Client: The target is an HPt domain-containing protein from Nitrospirota: MTDEISFTEEEMQELKKAFFDEAYEILQSLGKEMENLEAEREQEDALKKIQRFYHTIKGNARAMGFTNLSTLSLNAEALLKAIQETPRDVDQDLRELMSAINDSLLQYLDGHHSGSEVQLDEGLVGRIEAYRDPSGGSATKT

The starting design is a 66-residue minibinder: SKEEDKEIKKIELIEKALSYASETFSQLEDDEGDDDPIDDVIDILDFLLRMVFTKLDEEEEEEEEQ

Folding the sequences together gives this model.
Amino acid sequence: MTDEISFTEEEMQELKKAFFDEAYEILQSLGKEMENLEAEREQEDALKKIQRFYHTIKGNARAMGFTNLSTLSLNAEALLKAIQETPRDVDQDLRELMSAINDSLLQYLDGHHSGSEVQLDEGLVGRIEAYRDPSGGSATKT
Amino acid sequence: SKEEDKEIKKIELIEKALSYASETFSQLEDDEGDDDPIDDVIDILDFLLRMVFTKLDEEEEEEEEQ
Repeated sequence: MTDEISFTEEEMQELKKAFFDEAYEILQSLGKEMENLEAEREQEDALKKIQRFYHTIKGNARAMGFTNLSTLSLNAEALLKAIQETPRDVDQDLRELMSAINDSLLQYLDGHHSGSEVQLDEGLVGRIEAYRDPSGGSATKT
Repeated sequence: SKEEDKEIKKIELIEKALSYASETFSQLEDDEGDDDPIDDVIDILDFLLRMVFTKLDEEEEEEEEQ
């Protein structure tokens, strides 16, 4: 008797539904916080919330085995940590990068939801890594 | 009894969540980019347990309404 150890197909479908419901809600909340960044309104709070949202997507995606989501979210979380630890302007380049991240997270989520496979955009990950690395031209603010 | 059946179901769902999380975490050890495996385990368990307890709460509400 092994049926008591594993989730049933029905239980797995309910788990998937709960994952997608929460993930889409998180993406909507990310969009709202991006509006705060664009308006230069409560930017420290917005950055903290966005980092937390990326962290939650990462953990939830890992639980579901959605590697493209978890990999991009991991890199996005690291970006937000770096920006908060090394004072930098939330400039247009950063906001455009974060919008690209959020658009890709939505594309990956839609792919998993519809059963399509969407590949991780390695170029986007490279952009995140280049932006994080201050050796190439970190701006100093006073 | 009905109360014993509910408790058995809760235990079974928690056991399924723990088994699922253990297997999922084992597969993450083949993935790169994670600096803190304890946080990974906690994050996976947190998601699964939240979903299990939400489901159990919904079932209790439906039964009480009848």

Where does it sit?

Consultant: Its two helices and connecting loop cover a nonpolar patch formed by target Phe7, Met12, Leu15, Phe19, Ala63 and Met64, bordered by Glu11, Glu14, Glu22 and Arg62. All structures and outcomes here are computed, not measured. Each variant is compared with the baseline, the best design so far.

Client: Binder Arg50, in the second helix, pairs with target Glu22. Should I expect leucine in place of Arg50 to change binding?

Consultant: Yes, for the worse, by prediction. Leucine finds no steady partner, and binder Asp34 loses target Arg62. The acidic Glu22 probably needs a positive neighbour.

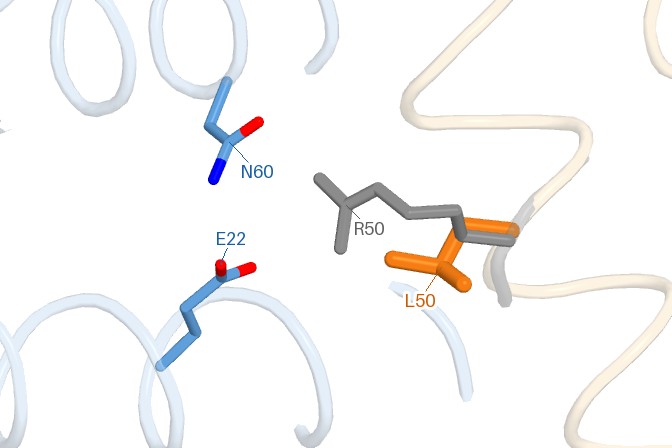
Leucine in place of Arg50 near target Glu22 and Asn60, with the old side chain gray, the new orange and target residues blue. Dashes in these pictures mark polar contacts in a single prediction; the text goes by what most predictions agree on, which may be fewer bonds.

Client: Binder Glu12 lies near the like charge of target Glu4, while Phe53 has no lasting contact. Should leucine in place of both bind worse?

Consultant: No, the prediction is about the same. Neither leucine engages the target, so that repulsion seems unimportant. The baseline stays.

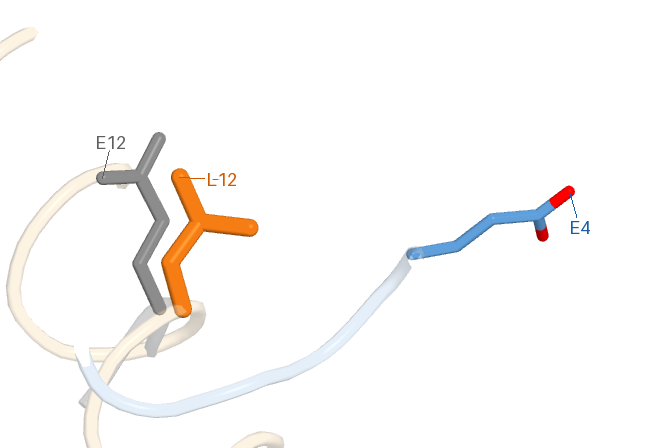
Leucine in place of Glu12 near target Glu4.

Client: Binder Tyr20, in the first helix, touches target Phe7, Met12 and Ala63, hydrogen-bonding to Ala63's backbone. Lys55 pairs with target Glu14. Is proline in place of Tyr20, with glutamate in place of Lys55, worse?

Consultant: Yes, predicted far worse, with no reliable placement. Proline can disrupt the helix and glutamate could repel Glu14; either might be responsible.

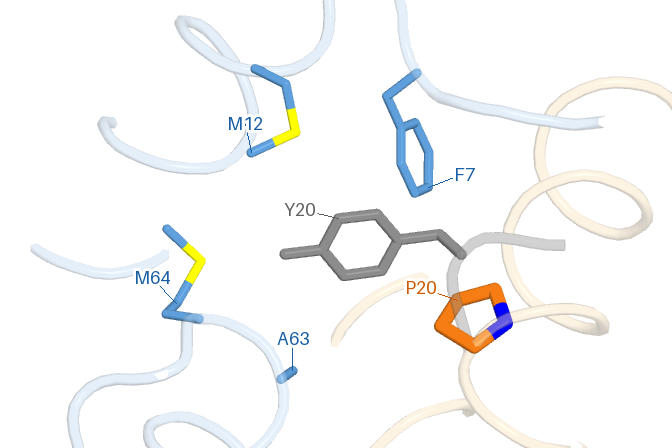
Proline in place of Tyr20 near target Phe7, Met12 and Ala63.

Client: State whether isoleucine in place of Tyr20, alone, is favourable.

Consultant: Unfavourable, as modelled. Isoleucine keeps only target Phe7, probably being too short for Met12 and Ala63, and it has no hydroxyl. New contacts elsewhere do not compensate.

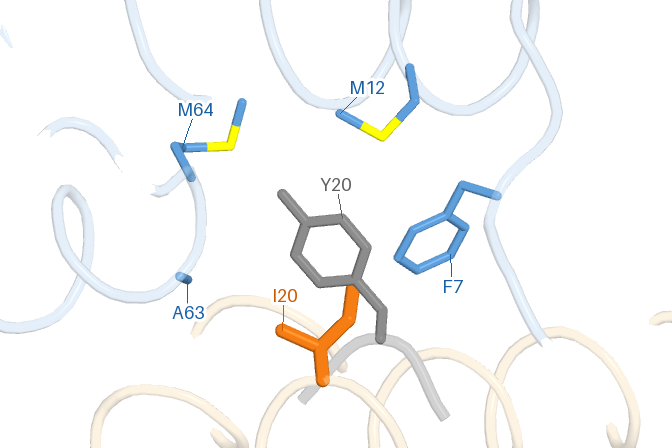
Isoleucine in place of Tyr20 near target Phe7, Met12 and Ala63.

Client: Binder Lys16 lies along target Ile5, Ser6 and Phe7 and pairs with Glu11. Report the expected outcome of valine in place of Lys16.

Consultant: Likely impaired. Valine keeps the packing but loses the salt bridge, and binder Asp34 releases target Arg62. Lysine's charged tip appears to matter.

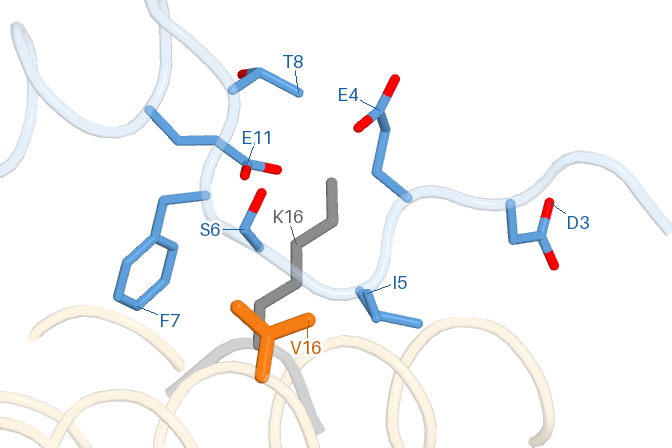
Valine in place of Lys16 near target Ile5, Ser6, Phe7 and Glu11.

Client: Binder Leu28, in the loop, rests on target Arg62, and Met51 on target Leu15. Should methionine in place of Leu28, with lysine in place of Met51, change binding?

Consultant: Yes, for the better in the prediction, making this the baseline. Met28 keeps Arg62. Lys51 touches target Leu15 and Ala18 and pairs with Glu22, plausibly suiting a spot where nonpolar surface meets acid. Binder Glu32 and Val52 gain contacts, while Phe47 leaves Leu15. Neither edit can be credited alone.

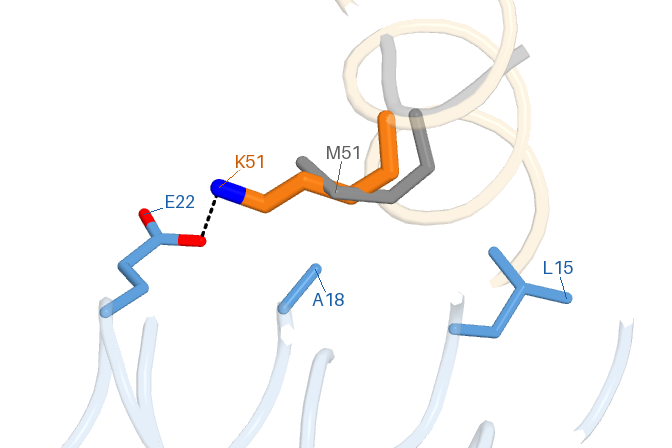
Lysine in place of Met51 near target Leu15, Ala18 and Glu22.

Client: Binder Glu15 grazes target Ile5, and Ile44 sits against target Arg62 and Ala63. Should isoleucine in place of Glu15, with aspartate in place of Ile44, bind worse?

Consultant: Yes, far worse by prediction, and no convincing complex forms. Burying a charge at 44 is the likelier cause, though it is not isolated.

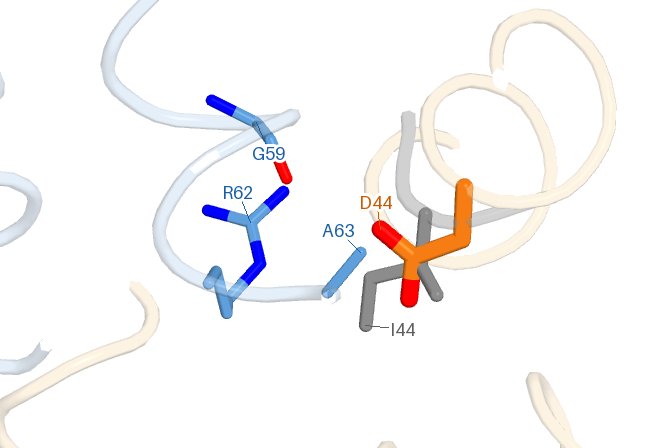
Aspartate in place of Ile44 near target Gly59, Arg62 and Ala63.

Client: Binder Ser19 brushes target Ile5; Tyr20 touches target Phe7 and Met12 and bonds to Ala63. Is threonine in place of Ser19, with phenylalanine in place of Tyr20, worse?

Consultant: Yes, computed to be much worse. The ring still packs, but the hydrogen bond disappears, as do contacts from binder Lys9 and Glu32. The hydroxyl may be important, although threonine, still only brushing Ile5, could strain the helix.

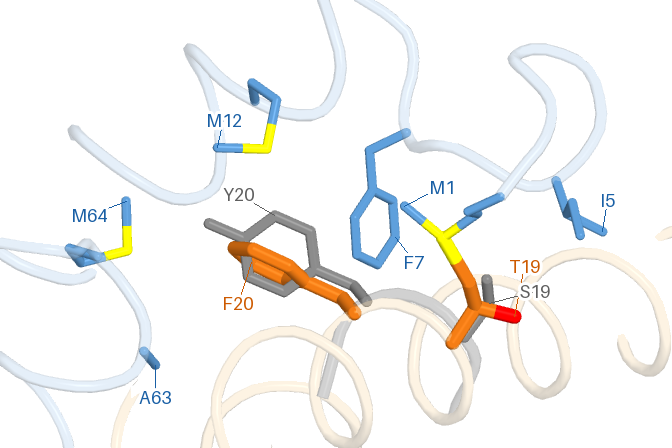
Threonine in place of Ser19 and phenylalanine in place of Tyr20 near target Ile5, Phe7, Met12 and Ala63.

Client: In the binder's loop, Asp34 pairs with target Lys58 and Arg62, close to Glu77. Leu56 has no stable contact. Is tyrosine in place of Asp34, with histidine in place of Leu56, favourable?

Consultant: Strongly unfavourable, as predicted. Tyrosine trades the salt bridges for packing on target Leu74, probably a poor exchange, even with binder Asp35 picking up Lys58. His56 stays unengaged.

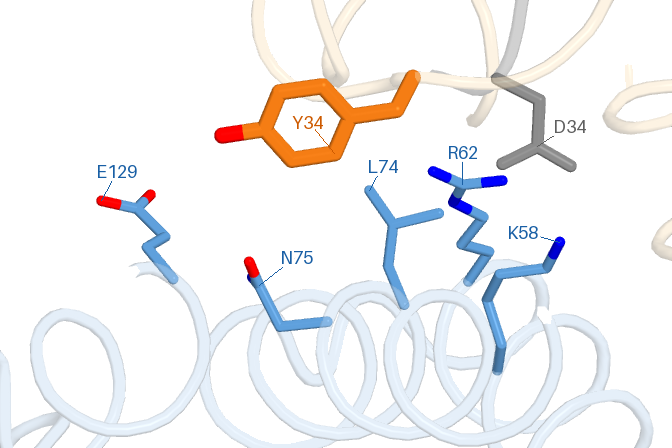
Tyrosine in place of Asp34 near target Lys58, Arg62 and Leu74.

Client: Binder Ala17 skims target Phe7, while Phe47 nestles among target Phe19, Asn60, Ala63 and Met64. Report the expected outcome of valine in place of Ala17 with glutamate in place of Phe47.

Consultant: Likely severely impaired, with no trustworthy docking. An acid in that largely nonpolar pocket is my main suspect, but valine may contribute.

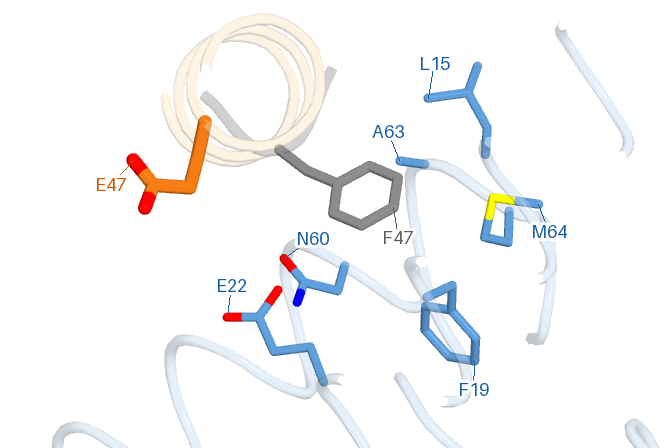
Glutamate in place of Phe47, laid onto the earlier pose, near target Phe19, Asn60, Ala63 and Met64.

Client: Binder Ser26 makes no steady contact, whereas Tyr20 spans target Phe7, Met12 and Ala63. Should lysine in place of Tyr20, with glutamate in place of Ser26, change binding?

Consultant: Yes, predicted to be much for the worse. Lysine only grazes Phe7 and Ala63, Glu26 finds no partner, and the loop's salt bridges rearrange. Losing tyrosine's ring and hydrogen bond could explain it, though two edits are involved.

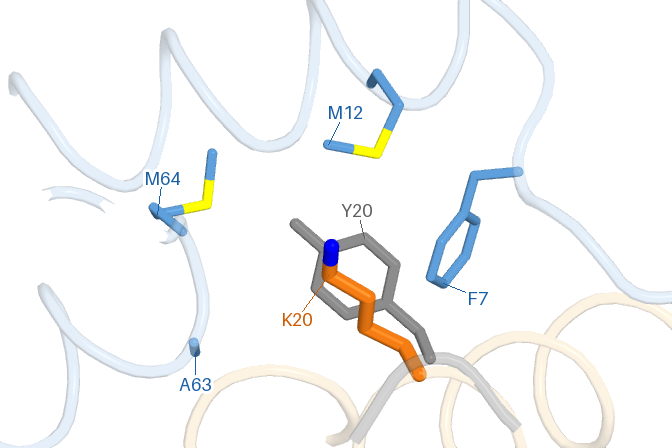
Lysine in place of Tyr20 near target Phe7, Met12 and Ala63.

Client: Should tyrosine in place of Asp34, alone, bind worse than the baseline, where that aspartate holds target Lys58 and Arg62?

Consultant: Yes, it is predicted worse. Tyrosine again settles on target Leu74, and binder Lys9 and Glu32 lose contacts. These basic target residues seem to prefer an acid. The drop is smaller than before, suggesting His56 added harm that its contacts do not explain.

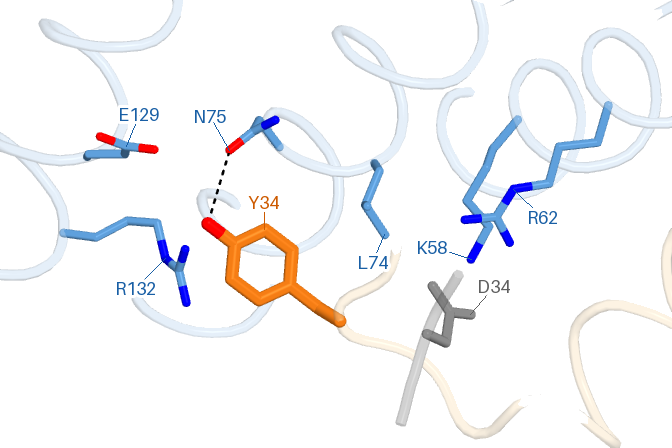
Tyrosine in place of Asp34 near target Lys58, Arg62 and Leu74.

Client: Binder Ala17 has only a glancing contact with target Phe7. Is serine in place of Ala17 worse?

Consultant: No, it is predicted better and becomes the baseline. Serine touches Phe7 just as lightly, so the contacts leave the gain unexplained.

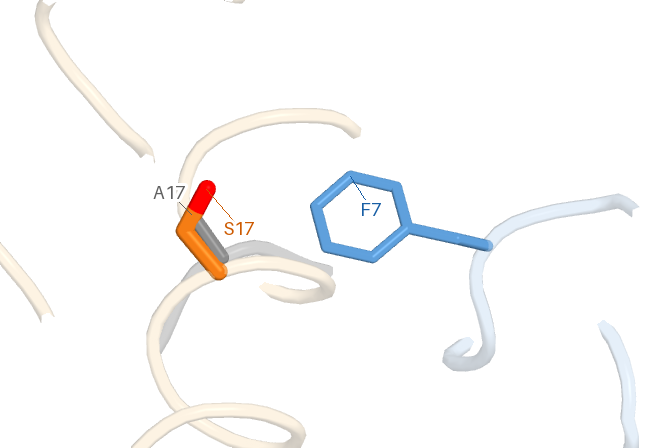
Serine in place of Ala17 near target Phe7.

Client: Binder Asp34 still bridges target Lys58 and Arg62, and Ile44 lies against Arg62 and Ala63. State whether tryptophan in place of Asp34, with phenylalanine in place of Ile44, is favourable.

Consultant: Very unfavourable in the prediction, which finds no dependable arrangement. Tryptophan removes the charge and phenylalanine may crowd a snug spot; their effects cannot be separated.

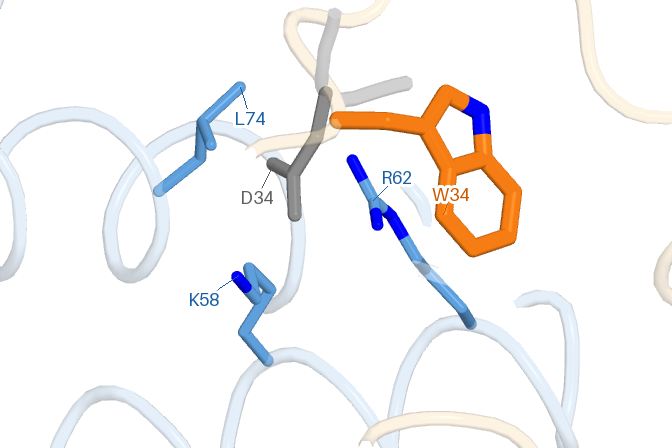
Tryptophan in place of Asp34 near target Lys58, Arg62 and Leu74.

Client: Binder Glu32 hydrogen-bonds to target Arg62 and Thr67, while Gly33 brushes Arg62 and Leu74. Report the expected outcome of glycine in place of Glu32 with serine in place of Gly33.

Consultant: Likely improved, and this becomes the baseline. Gly32 lets go, and Ser33 rests on Leu74. Binder Asp34 gives up its salt bridges, but Asp35 takes over both and Asp31 also pairs with Arg62. Together the edits may let the loop present its acids better.

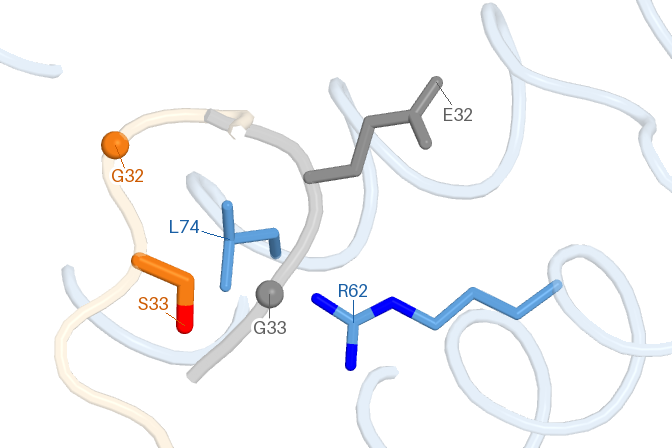
Glycine in place of Glu32 and serine in place of Gly33, with the old binder laid onto the new pose, near target Arg62 and Leu74.

Client: Binder Thr24 lightly touches target Arg62 and Ala63, and Gln27 has no regular partner. Should isoleucine in place of Thr24, with glutamate in place of Gln27, change binding?

Consultant: Yes, the prediction is far worse. Contacts at both positions are essentially unchanged and offer no explanation.

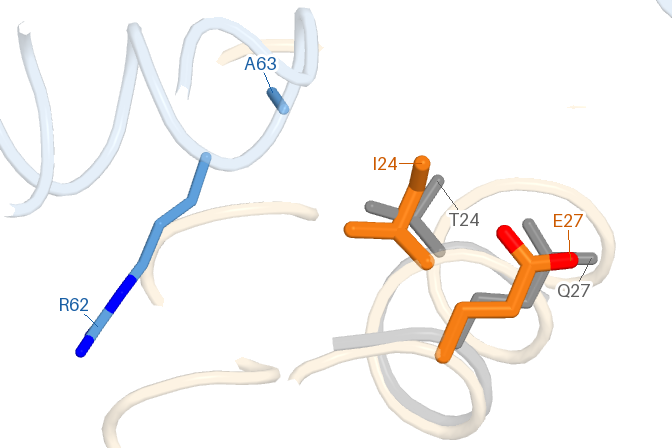
Isoleucine in place of Thr24 and glutamate in place of Gln27 near target Arg62 and Ala63.

Client: Which design is best overall?

Consultant: The one carrying Ser17, Met28, Gly32, Ser33 and Lys51. It is predicted to bind far better than the start, with a confidently modelled interface: SKEEDKEIKKIELIEKSLSYASETFSQMEDDGSDDDPIDDVIDILDFLLRKVFTKLDEEEEEEEEQ

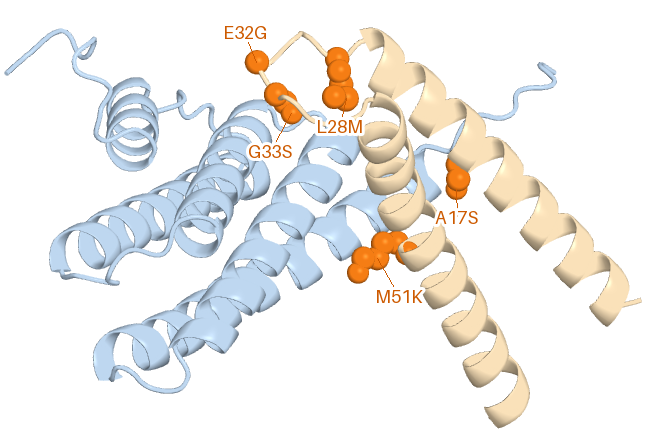
The final complex, target pale blue and binder pale orange, with side chains that differ from the start as orange spheres.

Client: What does this target want from a binder?

Consultant: The predictions favour a nonpolar centre with complementary charges around it. Binder Tyr20 supplies a ring for target Phe7 and Met12 and a hydrogen bond to Ala63; every variant replacing it falls behind. Binder Phe47 fills the pocket by target Phe19 and Met64, with Ile44 alongside, although both were changed only in paired edits.

Around that centre, they favour long, positive binder side chains: Lys16 for target Glu11, Arg50 and Lys51 for Glu22, and probably Lys55 for Glu14. Target Lys58 and Arg62 suit binder acids, finally Asp31, Asp35 and Asp40, with small residues at loop positions 32 and 33 and serine at 17.

They argue against acids at binder positions 44 and 47, aromatics at 34, and trading salt bridges for nonpolar side chains.